# Reshaping a minibinder against the sulfur carrier ThiS

ThiS is a small sulfur carrier protein, and this one comes from the archaeal family Natrialbaceae. The site in question combines a patch of strands with a neighboring loop and helix, bordered by positively charged side chains.

Target sequence: MEITVYGPLRAATGSKTVGLEFAGDTVADAIDAFADAYPRAEQYLYDDRGAIRASVRVTVDGERAELEAPISDDASLALMPAVQGGSREGERTGERACERSARSRV

Starting 77-residue minibinder: DIYEEISRRLQEVGDKQEVKDFVNQVLRENGGNYSREEVFDIFDDYLKMYIIIYELDGDKERFEKYKRFREVLRKLQ

Here is the predicted structure of the unmutated complex.
């Protein structure tokens, strides 16, 4: 099976497309096999409970597919982690003049 | 990082000039770690993703929007 990756998944795989063999029957099974092969992708595919994120979009042979959809061994899968990652980072990195204009409150 | 910044902000961009401004900002901020070609490749990858998503969702407005943004990106490169 050939898997095309988008966004941060490319950094995890090192390439735009990867080949993968798996023994499952569904799109979800293929995602699980992909994450086993590329552990750095897990943070973009699974939530804190270990479920596949609802924001992950998947196509099979160019058509939208649900996680429980059956998939053939020769299909082309595309993984699209359309998540706004880091929106809650809370990192004040690089921000920050705490109080530049506070002094003007006199 | 660059992937997180693009993921967060690209959907907030509303017109061609904002695309140009955002691309140039990312180039300035990441020029020490990414080449121009790498930055453009990452942007194009995200735009292709959104084009696919909104085509499948039947959202013609966003589909056409991101197609136009992809053309802006190509001309800017």
């Amino acid at each position: 099976m050939e898997i095309t990756v988008y966004g941060p998944l490319r950094a995890a795989t090192g390439s735009k497309t990867v080949g993968l063999e798996f023994a499952g029957d569904t799109v979800a099974d293929a995602i699980d096999a992909f994450a086993d092969a590329y552990p750095r992708a897990e943070q973009y595919l699974y939530d804190d409970r270990g479920a596949i994120r609802a924001s992950v979009r998947v196509t099979v042979d160019g058509e939208r597919a649900e996680l429980e959809a059956p998939i053939s061994d020769d299909a082309s899968l595309a993984l699209m982690p359309a998540v706004q990652g880091g929106s809650r980072e809370g990192e004040r990195t690089g921000e920050r003049a705490c109080e530049r204009s506070a002094r003007s409150r006199v | 990082d660059i992937y997180e910044e693009i993921s967060r902000r690209l959907q907030e961009v509303g017109d061609k000039q904002e695309v140009k401004d955002f691309v140039n900002q990312v180039l300035r901020e990441n020029g020490g770690n990414y080449s121009r070609e790498e930055v453009f490749d990452i942007f194009d990858d995200y735009l292709k993703m959104y084009i696919i998503i909104y085509e499948l969702d039947g959202d013609k407005e966003r589909f056409e929007k991101y197609k136009r943004f992809r053309e802006v990106l190509r001309k800017l490169q």

The binder's third helix lies across target Tyr6, Gly7, Pro8 and Met80, reaching Arg10 and Lys16 at one end and Arg57 and Arg64 at the other. All structures are modeled, and every verdict on binding is a prediction rather than a measurement.

Each mutant is built on and compared with the working design, the best so far. Substitutions always refer to the binder.

## Arg8Leu + Ile53Gln

Arg8, in helix 1, has no steady target contact, while Ile53, in helix 3, rests against target Arg57 and Met80. The mutant scores below the starting design. It cannot be placed confidently on ThiS, perhaps because polar glutamine poorly replaces a hydrophobic contact, though either substitution could be responsible.

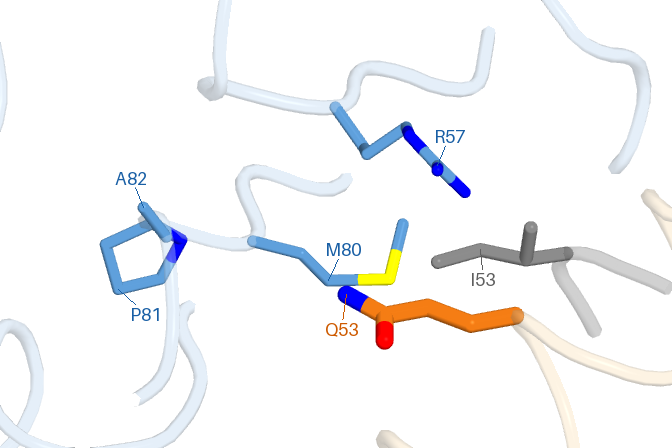
Ile53Gln, with the old side chain gray, the new one orange, and target Arg57, Met80, Pro81 and Ala82 blue. In every panel, a dashed line is a polar contact in that particular model; the text follows the consensus of the predictions, so the two can differ.

## Asp45Asn + Lys48Glu + Glu71Lys

In helix 3, Asp45 forms salt bridges with target Arg10 and Lys16 and hydrogen-bonds to the Gly7 backbone. Binder Lys48 sits near that same lysine, while Glu71, in helix 4, makes no lasting contact. The result is a predicted gain, and all three substitutions carry forward.

Asn45 hydrogen-bonds to the target backbone at both Val5 and Gly7, and Glu48 to target Tyr6. An amide can donate a hydrogen bond where a carboxylate cannot, and removing Lys48 probably relieves repulsion, but the contributions are not separated here.

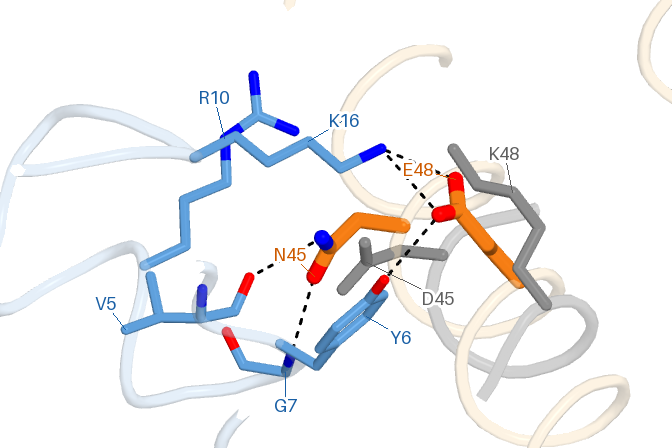
Asp45Asn and Lys48Glu beside target Val5, Tyr6, Gly7, Arg10 and Lys16.

## Gln11Phe + Glu48Val + Ile52Trp

Gln11, in helix 1, grazes target Gln84. Glu48 hydrogen-bonds to target Tyr6, and Ile52, a turn along, touches target Tyr6 and Met80. Together the substitutions are expected to reduce affinity.

Phe11 meets target Gln84 and Gly85, and Trp52 adds target Thr59. Losing the Tyr6 hydrogen bond and the salt bridge from binder Asp57 to target Arg64 may outweigh that extra packing.

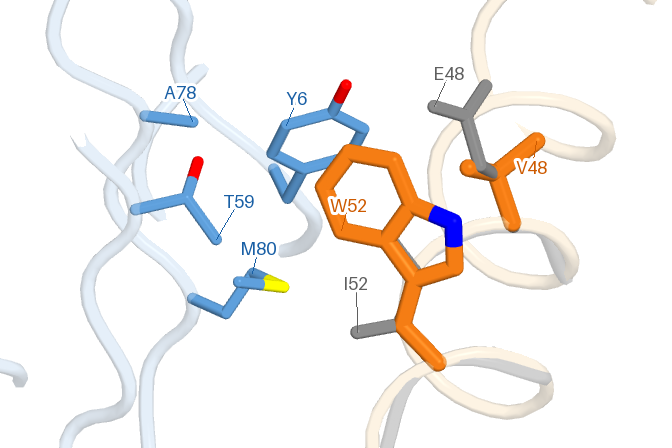
Ile52Trp and Glu48Val near target Tyr6, Thr59 and Met80, with the old binder overlaid on the new pose.

## Asp1Gly + Asp15Glu + Asn45Asp

Loop residues Asp1 and Asp15 have no steady target partners, whereas Asn45 bonds to the target backbone. Predicted binding is about unchanged, so the working design stays.

Asp45 regains its salt bridges but loses the bond to target Val5. Opposing effects among the substitutions may cancel.

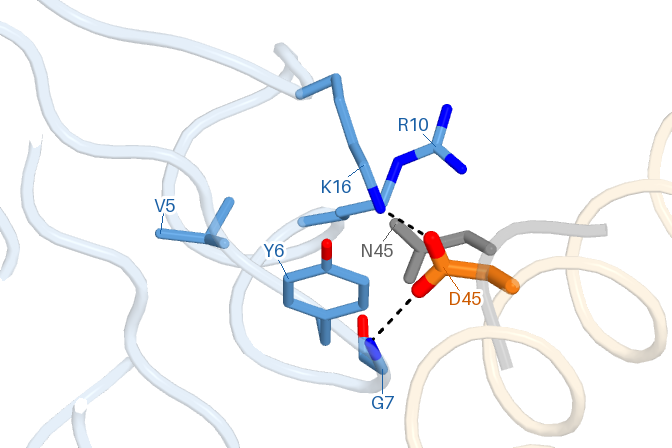
Asn45Asp among target Val5, Gly7, Arg10 and Lys16.

## Asp1Gly + Leu47Phe

Neither Asp1 nor Leu47, in helix 3, consistently touches ThiS. This pair scores above the working design and replaces it.

The new residues make no steady contact either. Elsewhere, binder Tyr3 trades target Gly7 for Arg10, binder Asn45 also meets that arginine, and Ile53 reaches target Ala82. A subtle change in helix packing could be behind this.

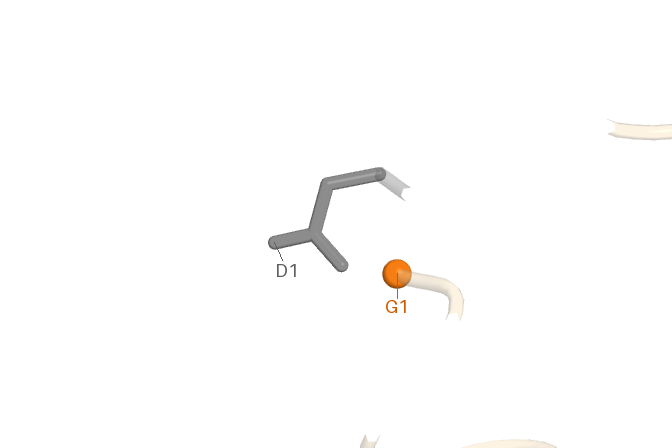
Asp1Gly, with no target residue close enough to draw.

## Tyr3Phe + Asn45Tyr

Tyr3, in helix 1, lies against target Pro8, Arg10 and Ala11, and Asn45 bonds to target Gly7. A large predicted loss follows.

Both positions lose target Arg10, and Tyr45 leans on target Tyr6 and Lys16 without the backbone bond. The ring may be too bulky to approach as asparagine does.

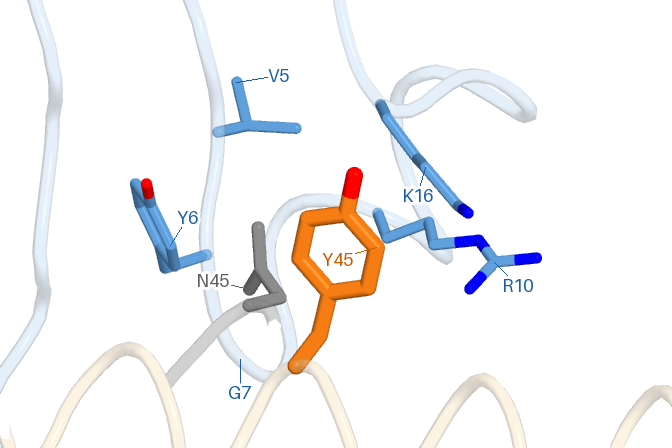
Asn45Tyr beside target Tyr6, Gly7, Arg10 and Lys16.

## Glu48Phe

Glu48 both touches and hydrogen-bonds to target Tyr6. The predicted effect of phenylalanine is negative.

Phe48 keeps the packing but cannot make the bond, and new contacts elsewhere, with target Val83 and Thr59, do not compensate. This suggests the position benefits from a hydrogen-bond acceptor.

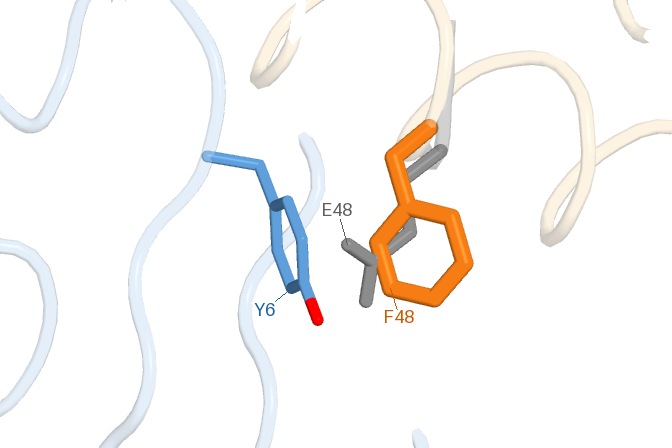
Glu48Phe next to target Tyr6.

## Asp15Glu

Asp15 occupies a loop with no regular target contact. Lengthening it by one methylene is expected to enhance affinity, and Glu15 joins the working design.

Glu15 still has no steady partner, but the binder shifts. Its Tyr3 leaves the target, and Glu29, in helix 2, settles against target Pro8. These contacts do not readily explain the gain.

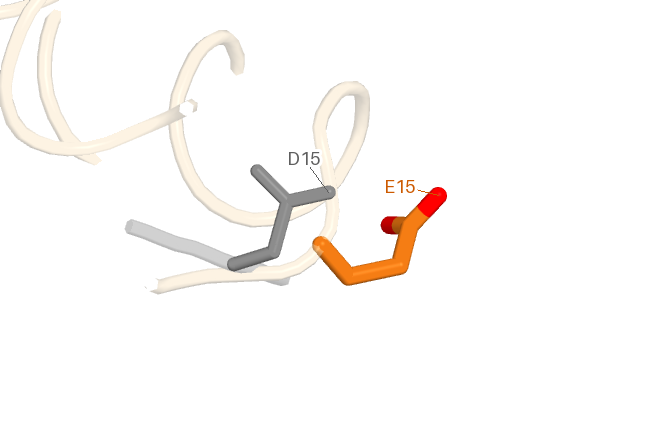
Asp15Glu, with no target residue within drawing range.

## Met49Tyr

Met49, midway along helix 3, nestles against target Tyr6, Met80 and Pro81. With tyrosine, the mutant scores far below the working design.

Tyr49 actually touches more of ThiS and hydrogen-bonds to its backbone at Pro81 and Ala82. However, the binder moves, and its Glu29, Asn45 and Ile53 each lose a contact. The rigid ring probably fits only at the expense of the wider interface.

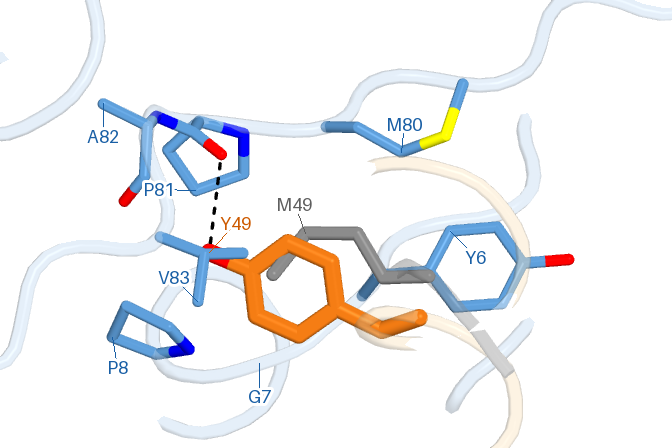
Met49Tyr amid target Tyr6, Met80, Pro81 and Ala82.

## Arg28Glu + Tyr34Gln

Arg28, in helix 2, has no steady contact, and loop residue Tyr34 only brushes target Ala11. The predicted effect is neutral, and neither substitution is kept.

Neither new residue engages ThiS, consistent with peripheral positions, although binder Met49 and Tyr50 pick up target Ala82.

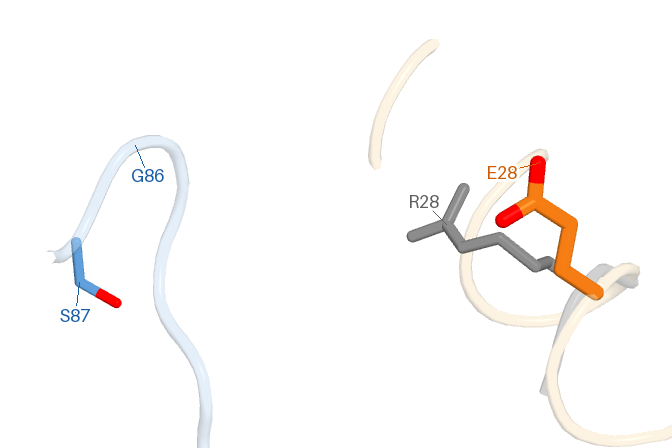
Arg28Glu with target Gly86 and Ser87.

## Met49Val

Valine replaces the methionine spanning target Tyr6, Met80 and Pro81. This is expected to reduce affinity sharply.

No reliable bound arrangement emerges. Short, branched valine probably cannot reach across the patch. Taken with tyrosine, it points to a need for methionine's slim, flexible length.

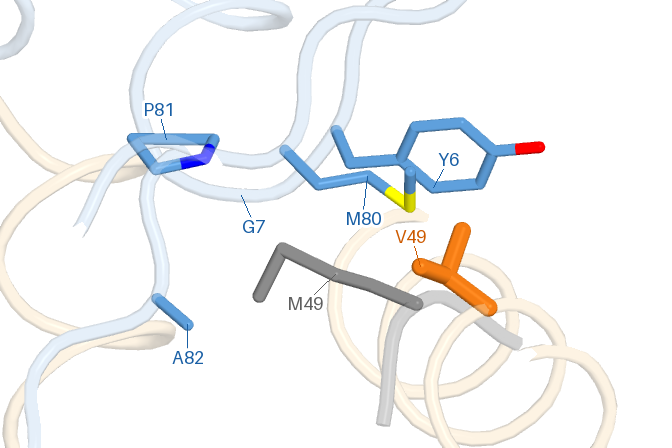
Met49Val overlaid on the earlier pose, near target Tyr6, Met80 and Pro81.

## Asn45Asp

Asn45 bonds to the backbone of target Val5 and Gly7, and this time it changes alone. The outcome is a predicted loss.

The binder shifts and the Val5 bond disappears, while Asp45 forms salt bridges with target Arg10 and Lys16. A neutral amide apparently serves better than these charge pairs, perhaps because stripping water from a carboxylate is costly.

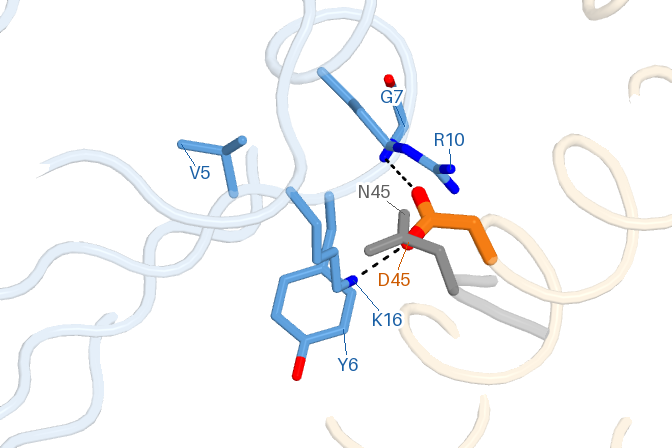
Asn45Asp facing target Val5, Tyr6, Gly7, Arg10 and Lys16.

## Tyr46His + Met49Asn + Ile52Val

Along helix 3, Tyr46 covers target Gly7 and Pro8, while Met49 and Ile52 share target Tyr6 and Met80. The predicted effect is strongly negative.

The binder's placement becomes uncertain. Smaller or more polar side chains likely remove too much hydrophobic surface, though no single substitution can be blamed.

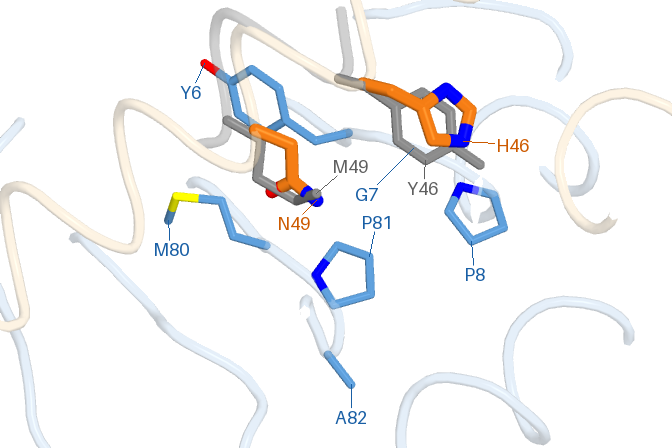
Met49Asn and Tyr46His with target Tyr6, Gly7, Pro8 and Met80.

## Ser7Tyr + Ile53Tyr

Ser7, in helix 1, lacks a steady partner, and Ile53 touches target Arg57, Met80 and Ala82. The two tyrosines bring a large predicted loss.

Tyr7 reaches target Pro8, Tyr44, Ala82 and Gln84. Tyr53 bonds to the backbone of target Ser55 but gives up Met80 and Ala82. The added bulk may push the binder into a poorer orientation.

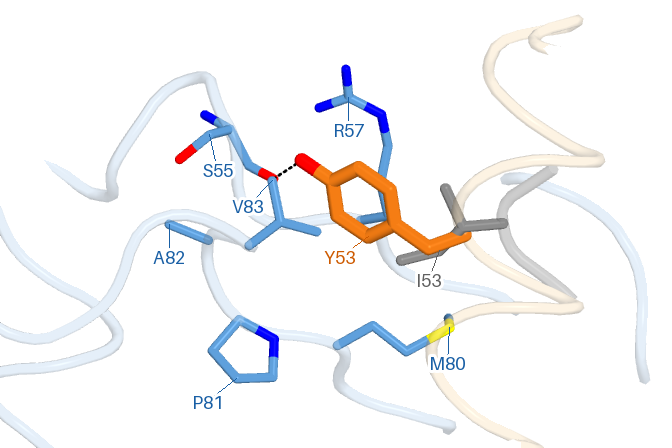
Ile53Tyr near target Ser55, Arg57, Met80 and Val83.

## Ile42Val + Asn45Tyr + Tyr46Asn

In helix 3, Ile42 skims target Arg10, Asn45 bonds to target Val5 and Gly7, and Tyr46 lies over target Gly7 and Pro8. The combination scores far below the working design.

In a shifted pose, Tyr45 keeps only the Val5 bond of the two, and Val42 and Asn46 make no steady contact. Loosening the hold around target Gly7 is a plausible cause.

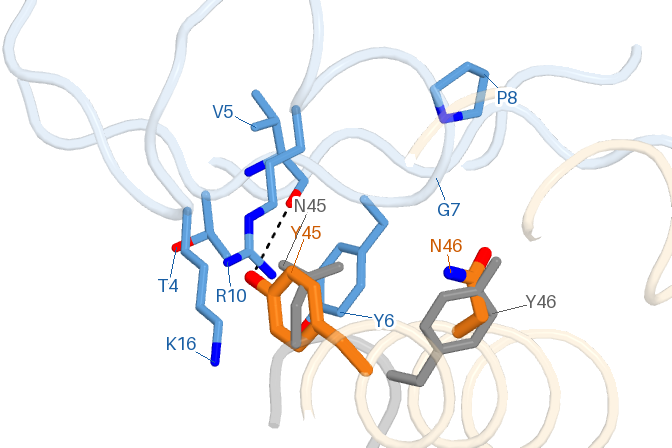
Asn45Tyr and Tyr46Asn around target Val5, Tyr6, Gly7 and Pro8.

## Arg8Lys + Ile53Met

Binder Arg8 has no lasting contact, while Ile53 sits against target Arg57, Met80 and Ala82. These substitutions are expected to reduce affinity greatly.

Met53 keeps the same partners, but the binder moves, its Tyr3 replacing Glu29 at target Pro8. Isoleucine's branched shape may matter, but the contacts leave so large a loss unexplained, and Lys8 could contribute.

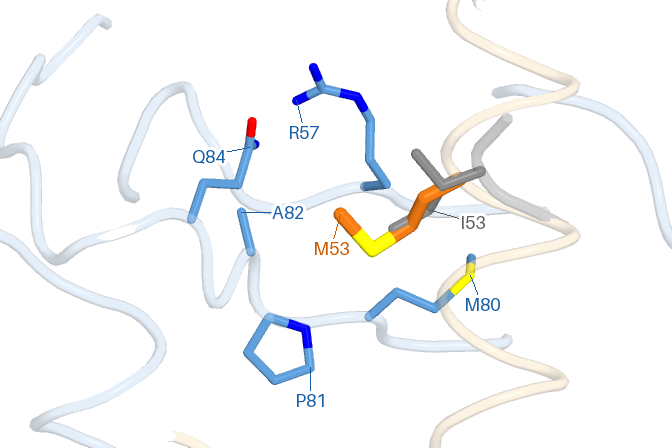
Ile53Met beside target Arg57, Met80 and Ala82.

## The final design

The best design carries Asp1Gly + Asp15Glu + Asp45Asn + Leu47Phe + Lys48Glu + Glu71Lys. It scores far above the start, with a confidently modeled interface.

Final sequence: GIYEEISRRLQEVGEKQEVKDFVNQVLRENGGNYSREEVFDIFDNYFEMYIIIYELDGDKERFEKYKRFRKVLRKLQ

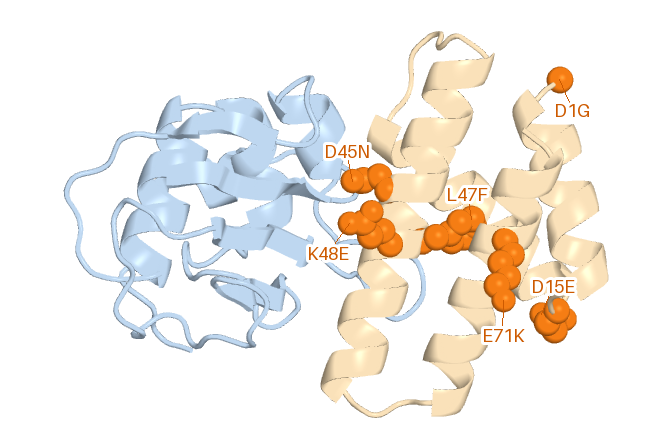
The final complex, with ThiS pale blue, the binder pale orange, and side chains that differ from the start as orange spheres.

## What ThiS wants from a binder

The predictions favor a helix with a closely fitted hydrophobic face. Flexible Met49 and aliphatic Ile52 cover target Tyr6 and Met80, branched Ile53 extends that patch, and aromatic Tyr46 covers target Gly7 and Pro8. The evidence is firmest for Met49, since the others change only in combinations.

Beside this face, the favored residues are polar: a neutral amide at binder position 45 for the target backbone, and glutamate at 48 for target Tyr6 and Lys16. In the final model, binder Asp57 also forms salt bridges with target Arg57 and Arg64.

The predictions argue against shortening Met49, making position 48 hydrophobic, charging position 45 with aspartate, or crowding this face with extra aromatic rings, even when they add contacts. Positions away from the interface deserve attention too, since one conservative loop substitution can improve predicted binding.